# Editing an antibody Fv against a Marinobacter DUF2384 domain-containing protein

Target sequence: MNHAPGETTIEQHRAGLKAAIRILQAWGIEGPDQARILNIDQALVDAPETIDTTAQSQLTKISYLLNIHASLKELFQNPENHSGFMMSINQNPPYYGQRPLDFVLTGKLEAIKEVFESLELLKYGQ

Starting Fv: VH: EVKLVESGGGLVKPGGSLKLSCTASGIDVEDSALSWVRQIPEKRLEWVASIRLADRKDYPDSVKGRFTISRDNVRNILYLQMSSLRSEDTALYYCARISPDSYWGQGTLVTVSS VL: DIVMTQAAFSNPVTLGTSASISCRSTKSLLNFNGQQDLYWYLQKPGQSPQLLIYQGHNRTSGVPDRFSSSGSGTDFTLRISRVEAEDVGVYYCAQLLTYQLTFGGGTKLEIK

All structures and binding outcomes here were estimated by computation, and none was measured.

## CDR-H2, CDR-L3 and the Asp102 helix

Round 1 made H:R52W/H:L53D in CDR-H2 (H: and L: mark the binder's heavy and light chains, target residues have no prefix, and each chain is numbered sequentially). H:Arg52 had formed a salt bridge with Asp102, while H:Leu53 lay against Gln98, Asp102, Phe103 and Thr106. Bearing these edits, the binder was predicted to bind far less strongly. It could not be placed reliably, but losing a positive charge and adding a carboxylate beside Asp102 probably suited this helix poorly.

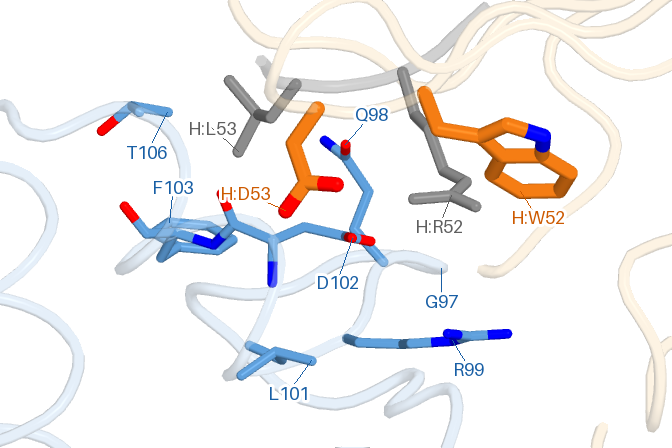
H:L53D/H:R52W laid onto the earlier pose near Gln98, Asp102 and Phe103, with old side chains gray, new ones orange and target residues blue. Here and below, any dashes link polar atoms that lie close in one sampled model; the text counts only contacts that most of the models share.

Round 2 tried H:R52H/L:L96R/L:Y99L, again replacing the partner of Asp102. In CDR-L3, L:Leu96 had touched Ile89, and L:Tyr99 had contacted Ile89 and Arg99 and hydrogen-bonded to Gly97 and Asp102. The predicted effect on affinity was strongly detrimental. No dependable pose emerged, though removing two polar partners of Asp102 together may have contributed.

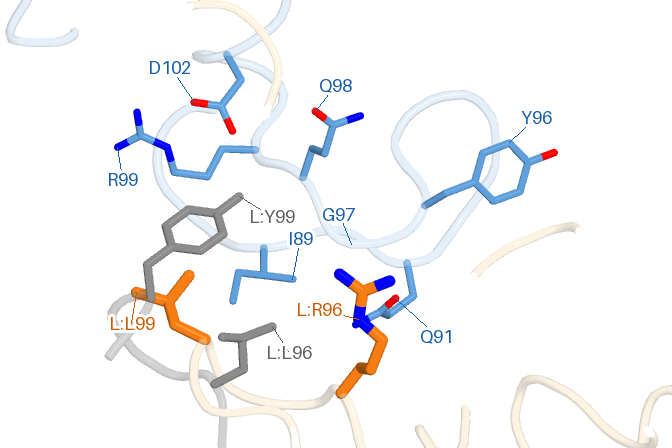
L:Y99L/L:L96R with Ile89, Gly97, Arg99 and Asp102.

Round 3 paired H:A54T/L:D37H. H:Ala54 in CDR-H2 had rested against Leu105 and Thr106, and L:Asp37 in CDR-L1 had grazed Ile89. Under these edits, computed affinity fell sharply. The placement was uncertain, so crowding of the helix by the branched threonine remained only a possibility.

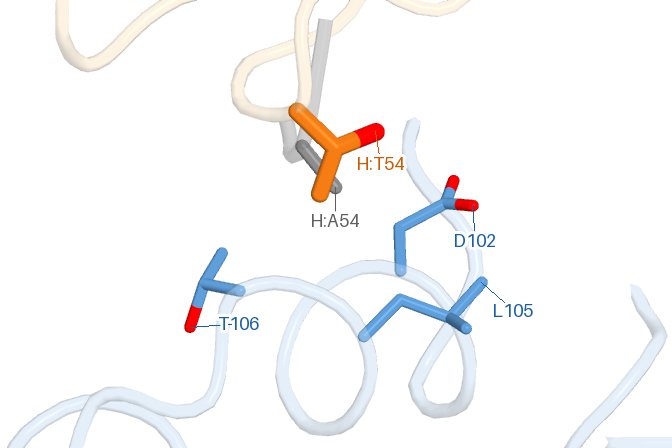
H:A54T laid onto the earlier pose beside Asp102, Leu105 and Thr106.

## CDR-L1 and the surface around Ile89

Round 4 introduced H:D31L/H:S32T/L:N33T. In CDR-H1, the H:Asp31 backbone had hydrogen-bonded to Gln98, which H:Ser32 brushed. L:Asn33 in CDR-L1 had skimmed Gly84, Phe85, Ser88 and Ile89. With these substitutions, the binder was expected to bind much more weakly. There was no trustworthy pose to explain why.

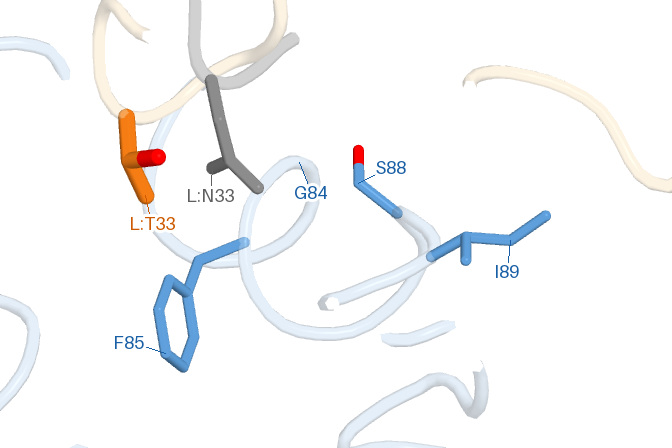
L:N33T with Gly84, Phe85, Ser88 and Ile89.

Round 5 made H:R97Q/L:D37N/L:Y54F. H:Arg97 in CDR-H3 had lightly touched Tyr96, L:Asp37 had grazed Ile89, and the framework residue L:Tyr54 had leaned on Gln91. The modelled effect on affinity was severely detrimental, and the starting design remained the baseline. Two charges and a hydroxyl were gone, but without a reliable placement the cause stayed open.

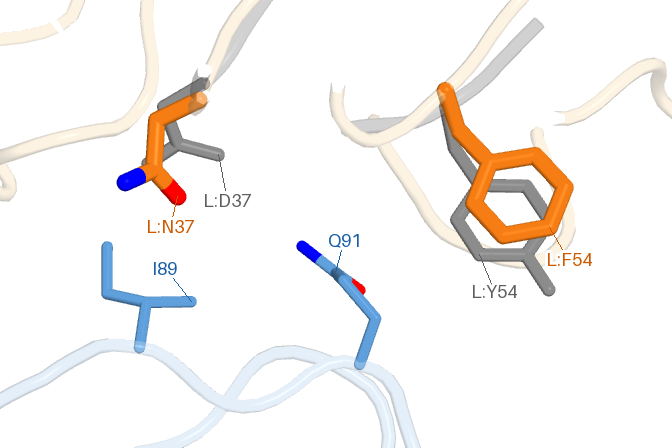
L:Y54F/L:D37N with Ile89 and Gln91.

Round 6 tried L:F32I/L:Y99E. L:Phe32 in CDR-L1 had lain against Gly84, and L:Tyr99 had reached Ile89, Gly97, Arg99 and Asp102. Under this pair, predicted affinity rose greatly, and both edits entered the baseline.

L:Ile32 now met Asn81, Gly84 and Phe85, whereas L:Glu99 only brushed Ile89. H:Arg52 left Asp102 and the like-charged Arg99 for Ile89, Gln98 and a hydrogen bond to the Gly97 backbone. A compact aliphatic group may have fitted the Phe85 helix better than a ring, and removing the tyrosine may have made room for H:Arg52. Neither edit was tested alone.

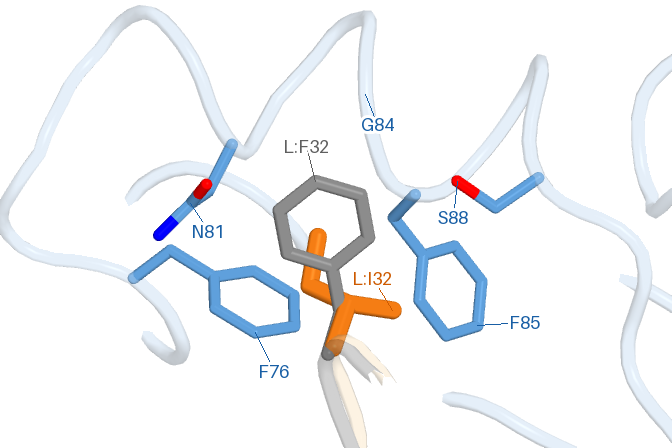
L:F32I near Asn81, Gly84 and Phe85, with the old binder laid onto the new pose.

## The CDR3 loops at Gln91 and Tyr96

Round 7 combined H:S32I/L:L96N/L:T98K. In the new baseline, L:Leu96 lay against Gln91 and bonded to it through its own backbone, while H:Ser32 grazed Gln98 and L:Thr98 grazed Ile89. Bearing these edits, the binder was predicted to bind far less strongly. L:Asn96 merely brushed Ile89, L:Lys98 found no steady partner, and H:Ile32 stayed marginal. Losing the hold on Gln91 plausibly outweighed new heavy-chain contacts with Tyr96, Asp102 and Leu105.

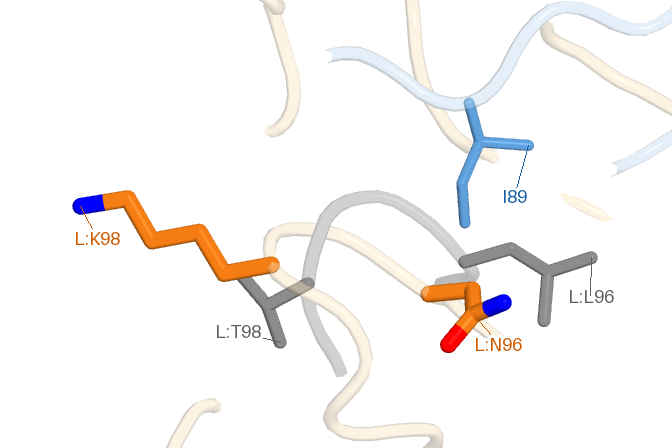
L:L96N/L:T98K near Ile89, with the old binder laid onto the new pose.

Round 8 made H:S99A/L:N33D/L:D37N. H:Ser99 in CDR-H3 had hydrogen-bonded to Gln91, which L:Asp37 lightly touched, and L:Asn33 had skimmed Phe85, Asn90 and Asn92. The computed effect on affinity was strongly detrimental. H:Ala99, lacking a hydroxyl, lost the Gln91 bond, a likely cost. L:Asp33 gained a hydrogen bond to Asn92, but L:Gln35 lost its own, so that exchange probably added little.

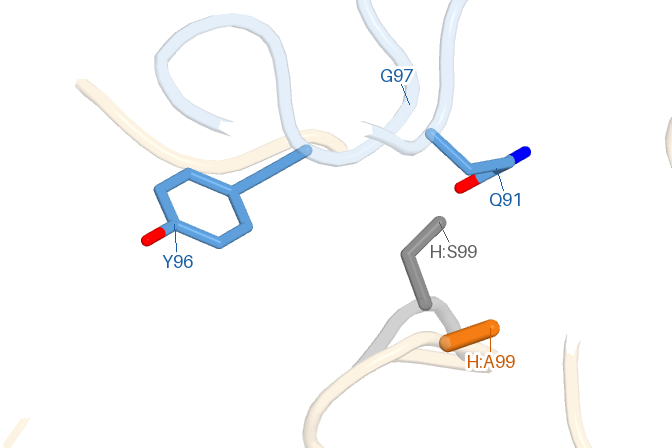
H:S99A with Gln91, Tyr96 and Gly97.

Round 9 tried H:D31E/H:S99L/L:L97F. H:Asp31 had made its backbone bond to Gln98, H:Ser99 had bonded to Gln91, and L:Leu97 had grazed Ile89. Under these edits, expected affinity went down. H:Glu31 and L:Phe97 behaved like their predecessors, while H:Leu99 pressed against Gln91 without a hydrogen bond. Nonpolar contact seemed a poor substitute for pairing with that amide.

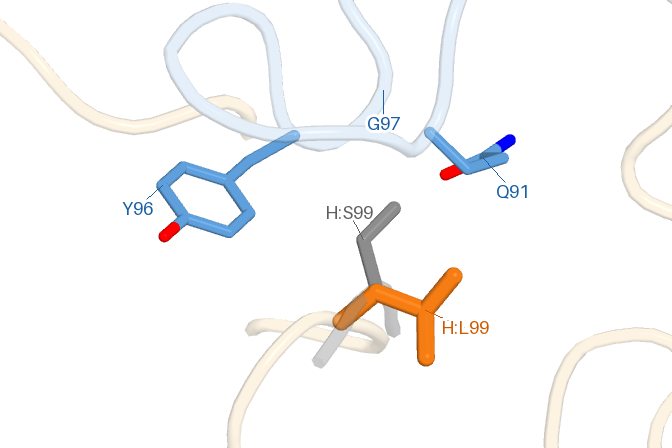
H:S99L with Gln91, Tyr96 and Gly97.

Round 10 paired H:S99M/L:I32N, replacing the serine bonded to Gln91 and the isoleucine covering Asn81, Gly84 and Phe85. With both substitutions, the binder was modelled as binding much more weakly. Its position was unresolved, but the edits may have spoiled a polar contact and a hydrophobic one at once.

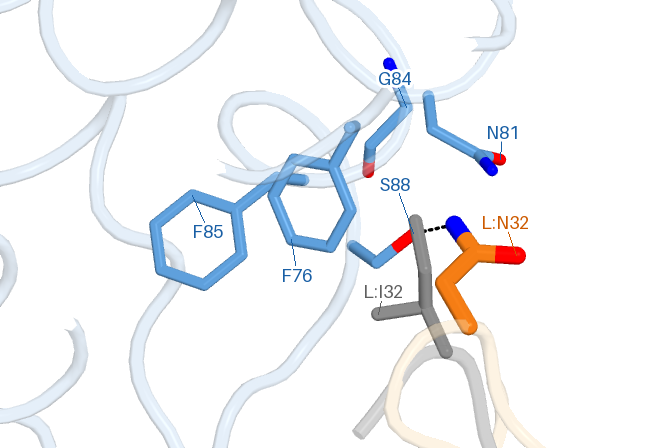
L:I32N with Phe76, Asn81, Gly84 and Phe85.

Round 11 introduced H:A33G/H:P100V/L:N33L. The old contacts were all faint: H:Ala33 in CDR-H1 with Tyr96, Gly97 and Gln98, H:Pro100 in CDR-H3 with Gln91 and Tyr96, and L:Asn33 with Phe85, Asn90 and Asn92. The predicted effect on affinity was beneficial, and this variant became the baseline.

L:Leu33 settled against Phe76 and Phe85, and H:Val100 against Gln91 and Tyr96. H:Ser99 added a bond to the Gln91 backbone and joined H:Asp101 on Tyr96, while H:Gly33 only brushed Gln98. Better coverage of the aromatic rings probably outweighed the loss of the H:Asp31 bond to Gln98 and of a salt bridge from H:Arg56 to Asp102, although the credit could not be divided among the edits.

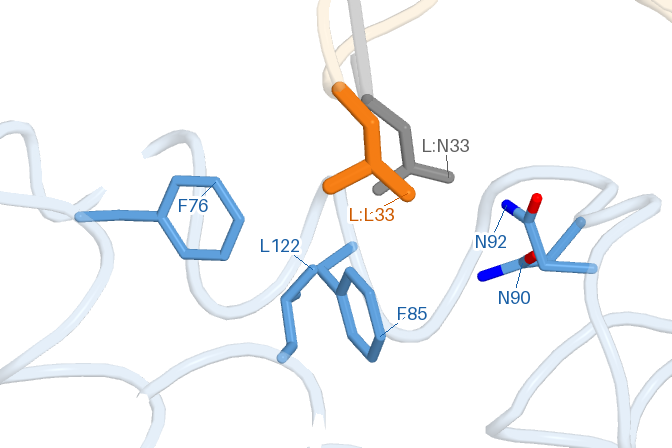
L:N33L with Phe76, Phe85, Asn92 and Leu122.

Round 12 lengthened two acidic side chains with H:D101E/L:D37E. H:Asp101 in CDR-H3 had rested on Tyr96, and L:Asp37 had just reached Gln91. Under this pair, computed affinity held about steady, and the baseline was kept. H:Glu101 stayed on Tyr96, L:Glu37 met Gln91 more fully, and the two polar links lost in round 11 returned. L:Ile32 slipped off Asn81 and Gly84, perhaps cancelling those gains.

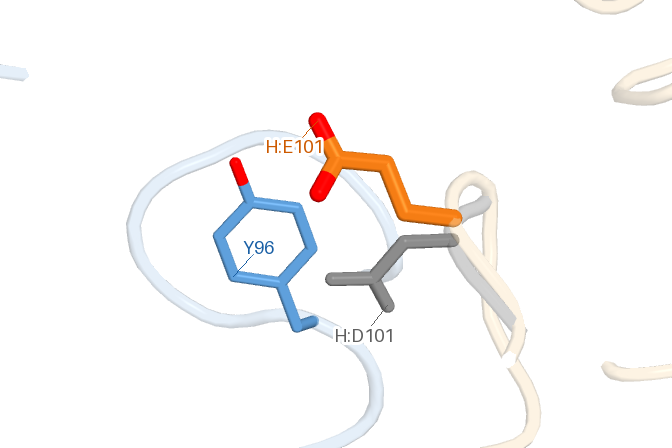
H:D101E beside Tyr96.

## The heavy-chain loops from Tyr96 to Lys108

Round 13 made H:R56I/L:D37E/L:Q100P. H:Arg56 in CDR-H2 had pressed against the like-charged Arg99, L:Asp37 had grazed Gln91, and L:Gln100 in CDR-L3 had no steady target partner. Bearing these edits, the binder was predicted to bind more strongly, and all three were carried forward.

H:Ile56 only skimmed Arg99, Asp102 and Leu105, L:Glu37 lay against Gln91, and L:Pro100 made no lasting contact. H:Arg52 traded its Gly97 bond for the Asp102 salt bridge, moving back near Arg99. Removing one arginine from this positively charged neighbourhood may have eased repulsion, but no variant isolated that edit.

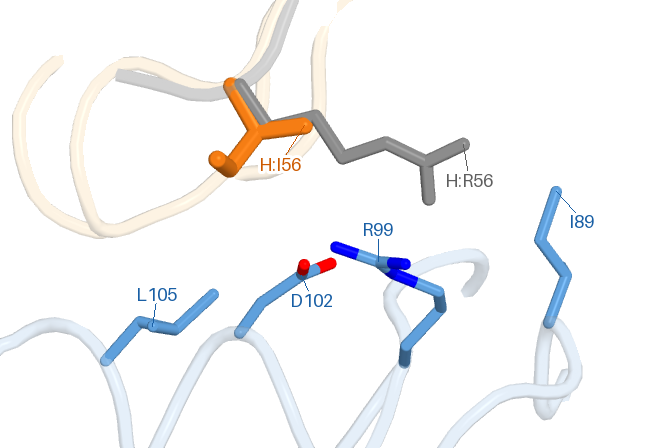
H:R56I with Arg99, Asp102 and Leu105.

Round 14 tried H:A54P/H:R97N/L:Y39A. H:Ala54 had contacted Leu105 and Thr106, H:Arg97 now lay on Tyr96, and L:Tyr39 in CDR-L1 had brushed Gln91. The expected effect on affinity was detrimental. H:Pro54 kept both helix contacts, but H:Asn97 scarcely reached Tyr96 and L:Ala39 lost touch with the target. The salt bridge from H:Glu30 to Lys108 also broke, and H:Ser99 switched from the backbone of Gln91 to that of Tyr96. The shorter side chains may have left this target loop less supported.

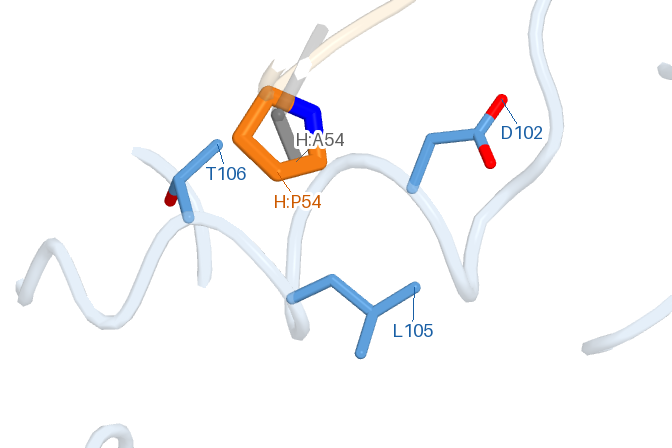
H:A54P with Asp102, Leu105 and Thr106.

Round 15 combined H:R52L/H:R97K/L:Q35L. H:Arg52 had touched Gln98 and paired with Asp102, H:Arg97 had rested on Tyr96, and L:Gln35 in CDR-L1 had hydrogen-bonded to Asn92. Under these edits, predicted affinity dropped steeply. No pose could be trusted, but the leucines could supply neither the salt bridge nor the side-chain hydrogen bond, a plausible reason for the drop.

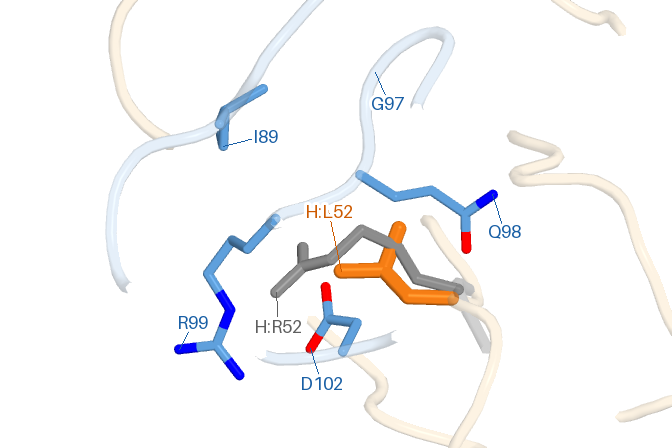
H:R52L with Gln98, Arg99 and Asp102.

Round 16 paired H:D101E/L:Y39L, where H:Asp101 had contacted Tyr96 and L:Tyr39 had grazed Gln91. With these substitutions, the binder was computed to bind less strongly. H:Glu101 retained Tyr96, while L:Leu39 had no steady target contact. The glutamate had been tolerated in round 12, so suspicion fell on losing the tyrosine, though its faint contact hardly explained the result.

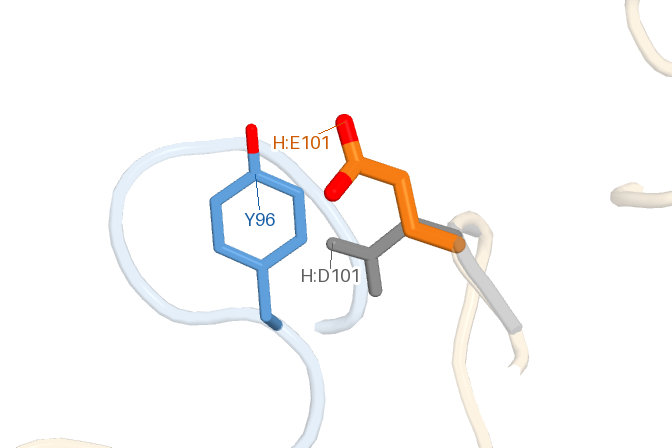
H:D101E next to Tyr96.

Round 17 made H:I56K/H:S99G/H:V100I. H:Ile56 had skimmed Arg99, Asp102 and Leu105. H:Ser99 had bonded to the side chain and backbone of Gln91 and touched Tyr96, and H:Val100 had lain against both residues. The modelled effect on affinity was detrimental. H:Lys56 remained peripheral, H:Gly99 lost the hydrogen bonds, and neither it nor H:Ile100 held Tyr96. A looser CDR-H3 grip seemed the likeliest cause, despite closer contact between L:Tyr39 and Gln91.

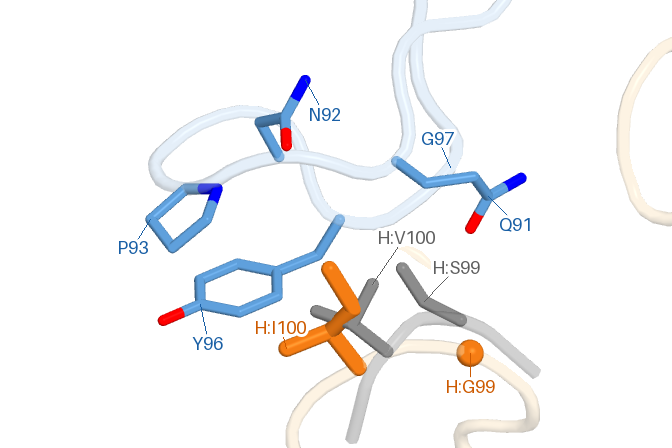
H:V100I/H:S99G with Gln91, Asn92, Pro93 and Tyr96.

## The whole interface

The best design was the round 13 baseline, carrying H:A33G/H:R56I/H:P100V and L:F32I/L:N33L/L:D37E/L:Y99E/L:Q100P. It was predicted to bind far more strongly than the start, with a confidently modelled interface.

Final Fv: VH: EVKLVESGGGLVKPGGSLKLSCTASGIDVEDSGLSWVRQIPEKRLEWVASIRLADIKDYPDSVKGRFTISRDNVRNILYLQMSSLRSEDTALYYCARISVDSYWGQGTLVTVSS VL: DIVMTQAAFSNPVTLGTSASISCRSTKSLLNILGQQELYWYLQKPGQSPQLLIYQGHNRTSGVPDRFSSSGSGTDFTLRISRVEAEDVGVYYCAQLLTEPLTFGGGTKLEIK

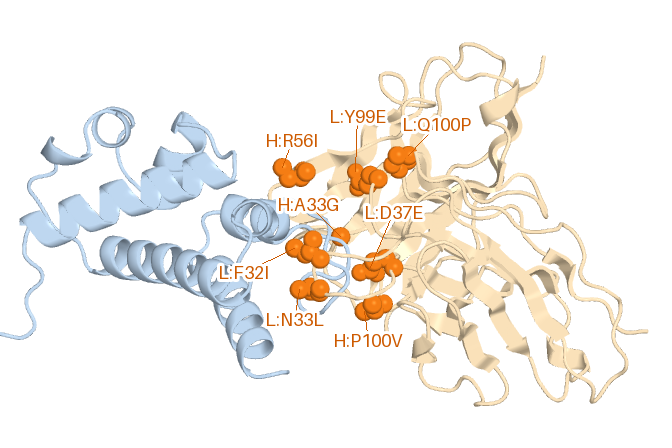
The final complex, with the target pale blue, the binder pale orange and side chains that differ from the start as orange spheres.

The predictions favored aliphatic side chains at L:32 and L:33, where isoleucine and leucine covered Phe76 and Phe85, the leucine also reaching Leu122. Around Gln91, they favored a small hydrogen-bonding serine at H:99, supported by H:Val100, L:Leu96 and L:Glu37. H:Arg97 and H:Asp101 helped cover Tyr96, and the amides of L:Gln35 and L:Gln55 bonded to Asn92.

Along the Asp102 helix, the favored arrangement was a positive H:Arg52 beside the nonpolar H:Leu53 and H:Ala54, with the acidic H:Glu30 paired to nearby Lys108. Every variant lacking H:Arg52 was predicted to be far weaker, although round 6 suggested that its salt bridge could be exchanged for other contacts.

The predictions also argued against replacing H:Ser99 or L:Tyr39, putting polar residues at L:32 or L:96, and placing a positive charge at H:56 beside Arg99. Because edits always came in groups, each of these single-position preferences remained an inference.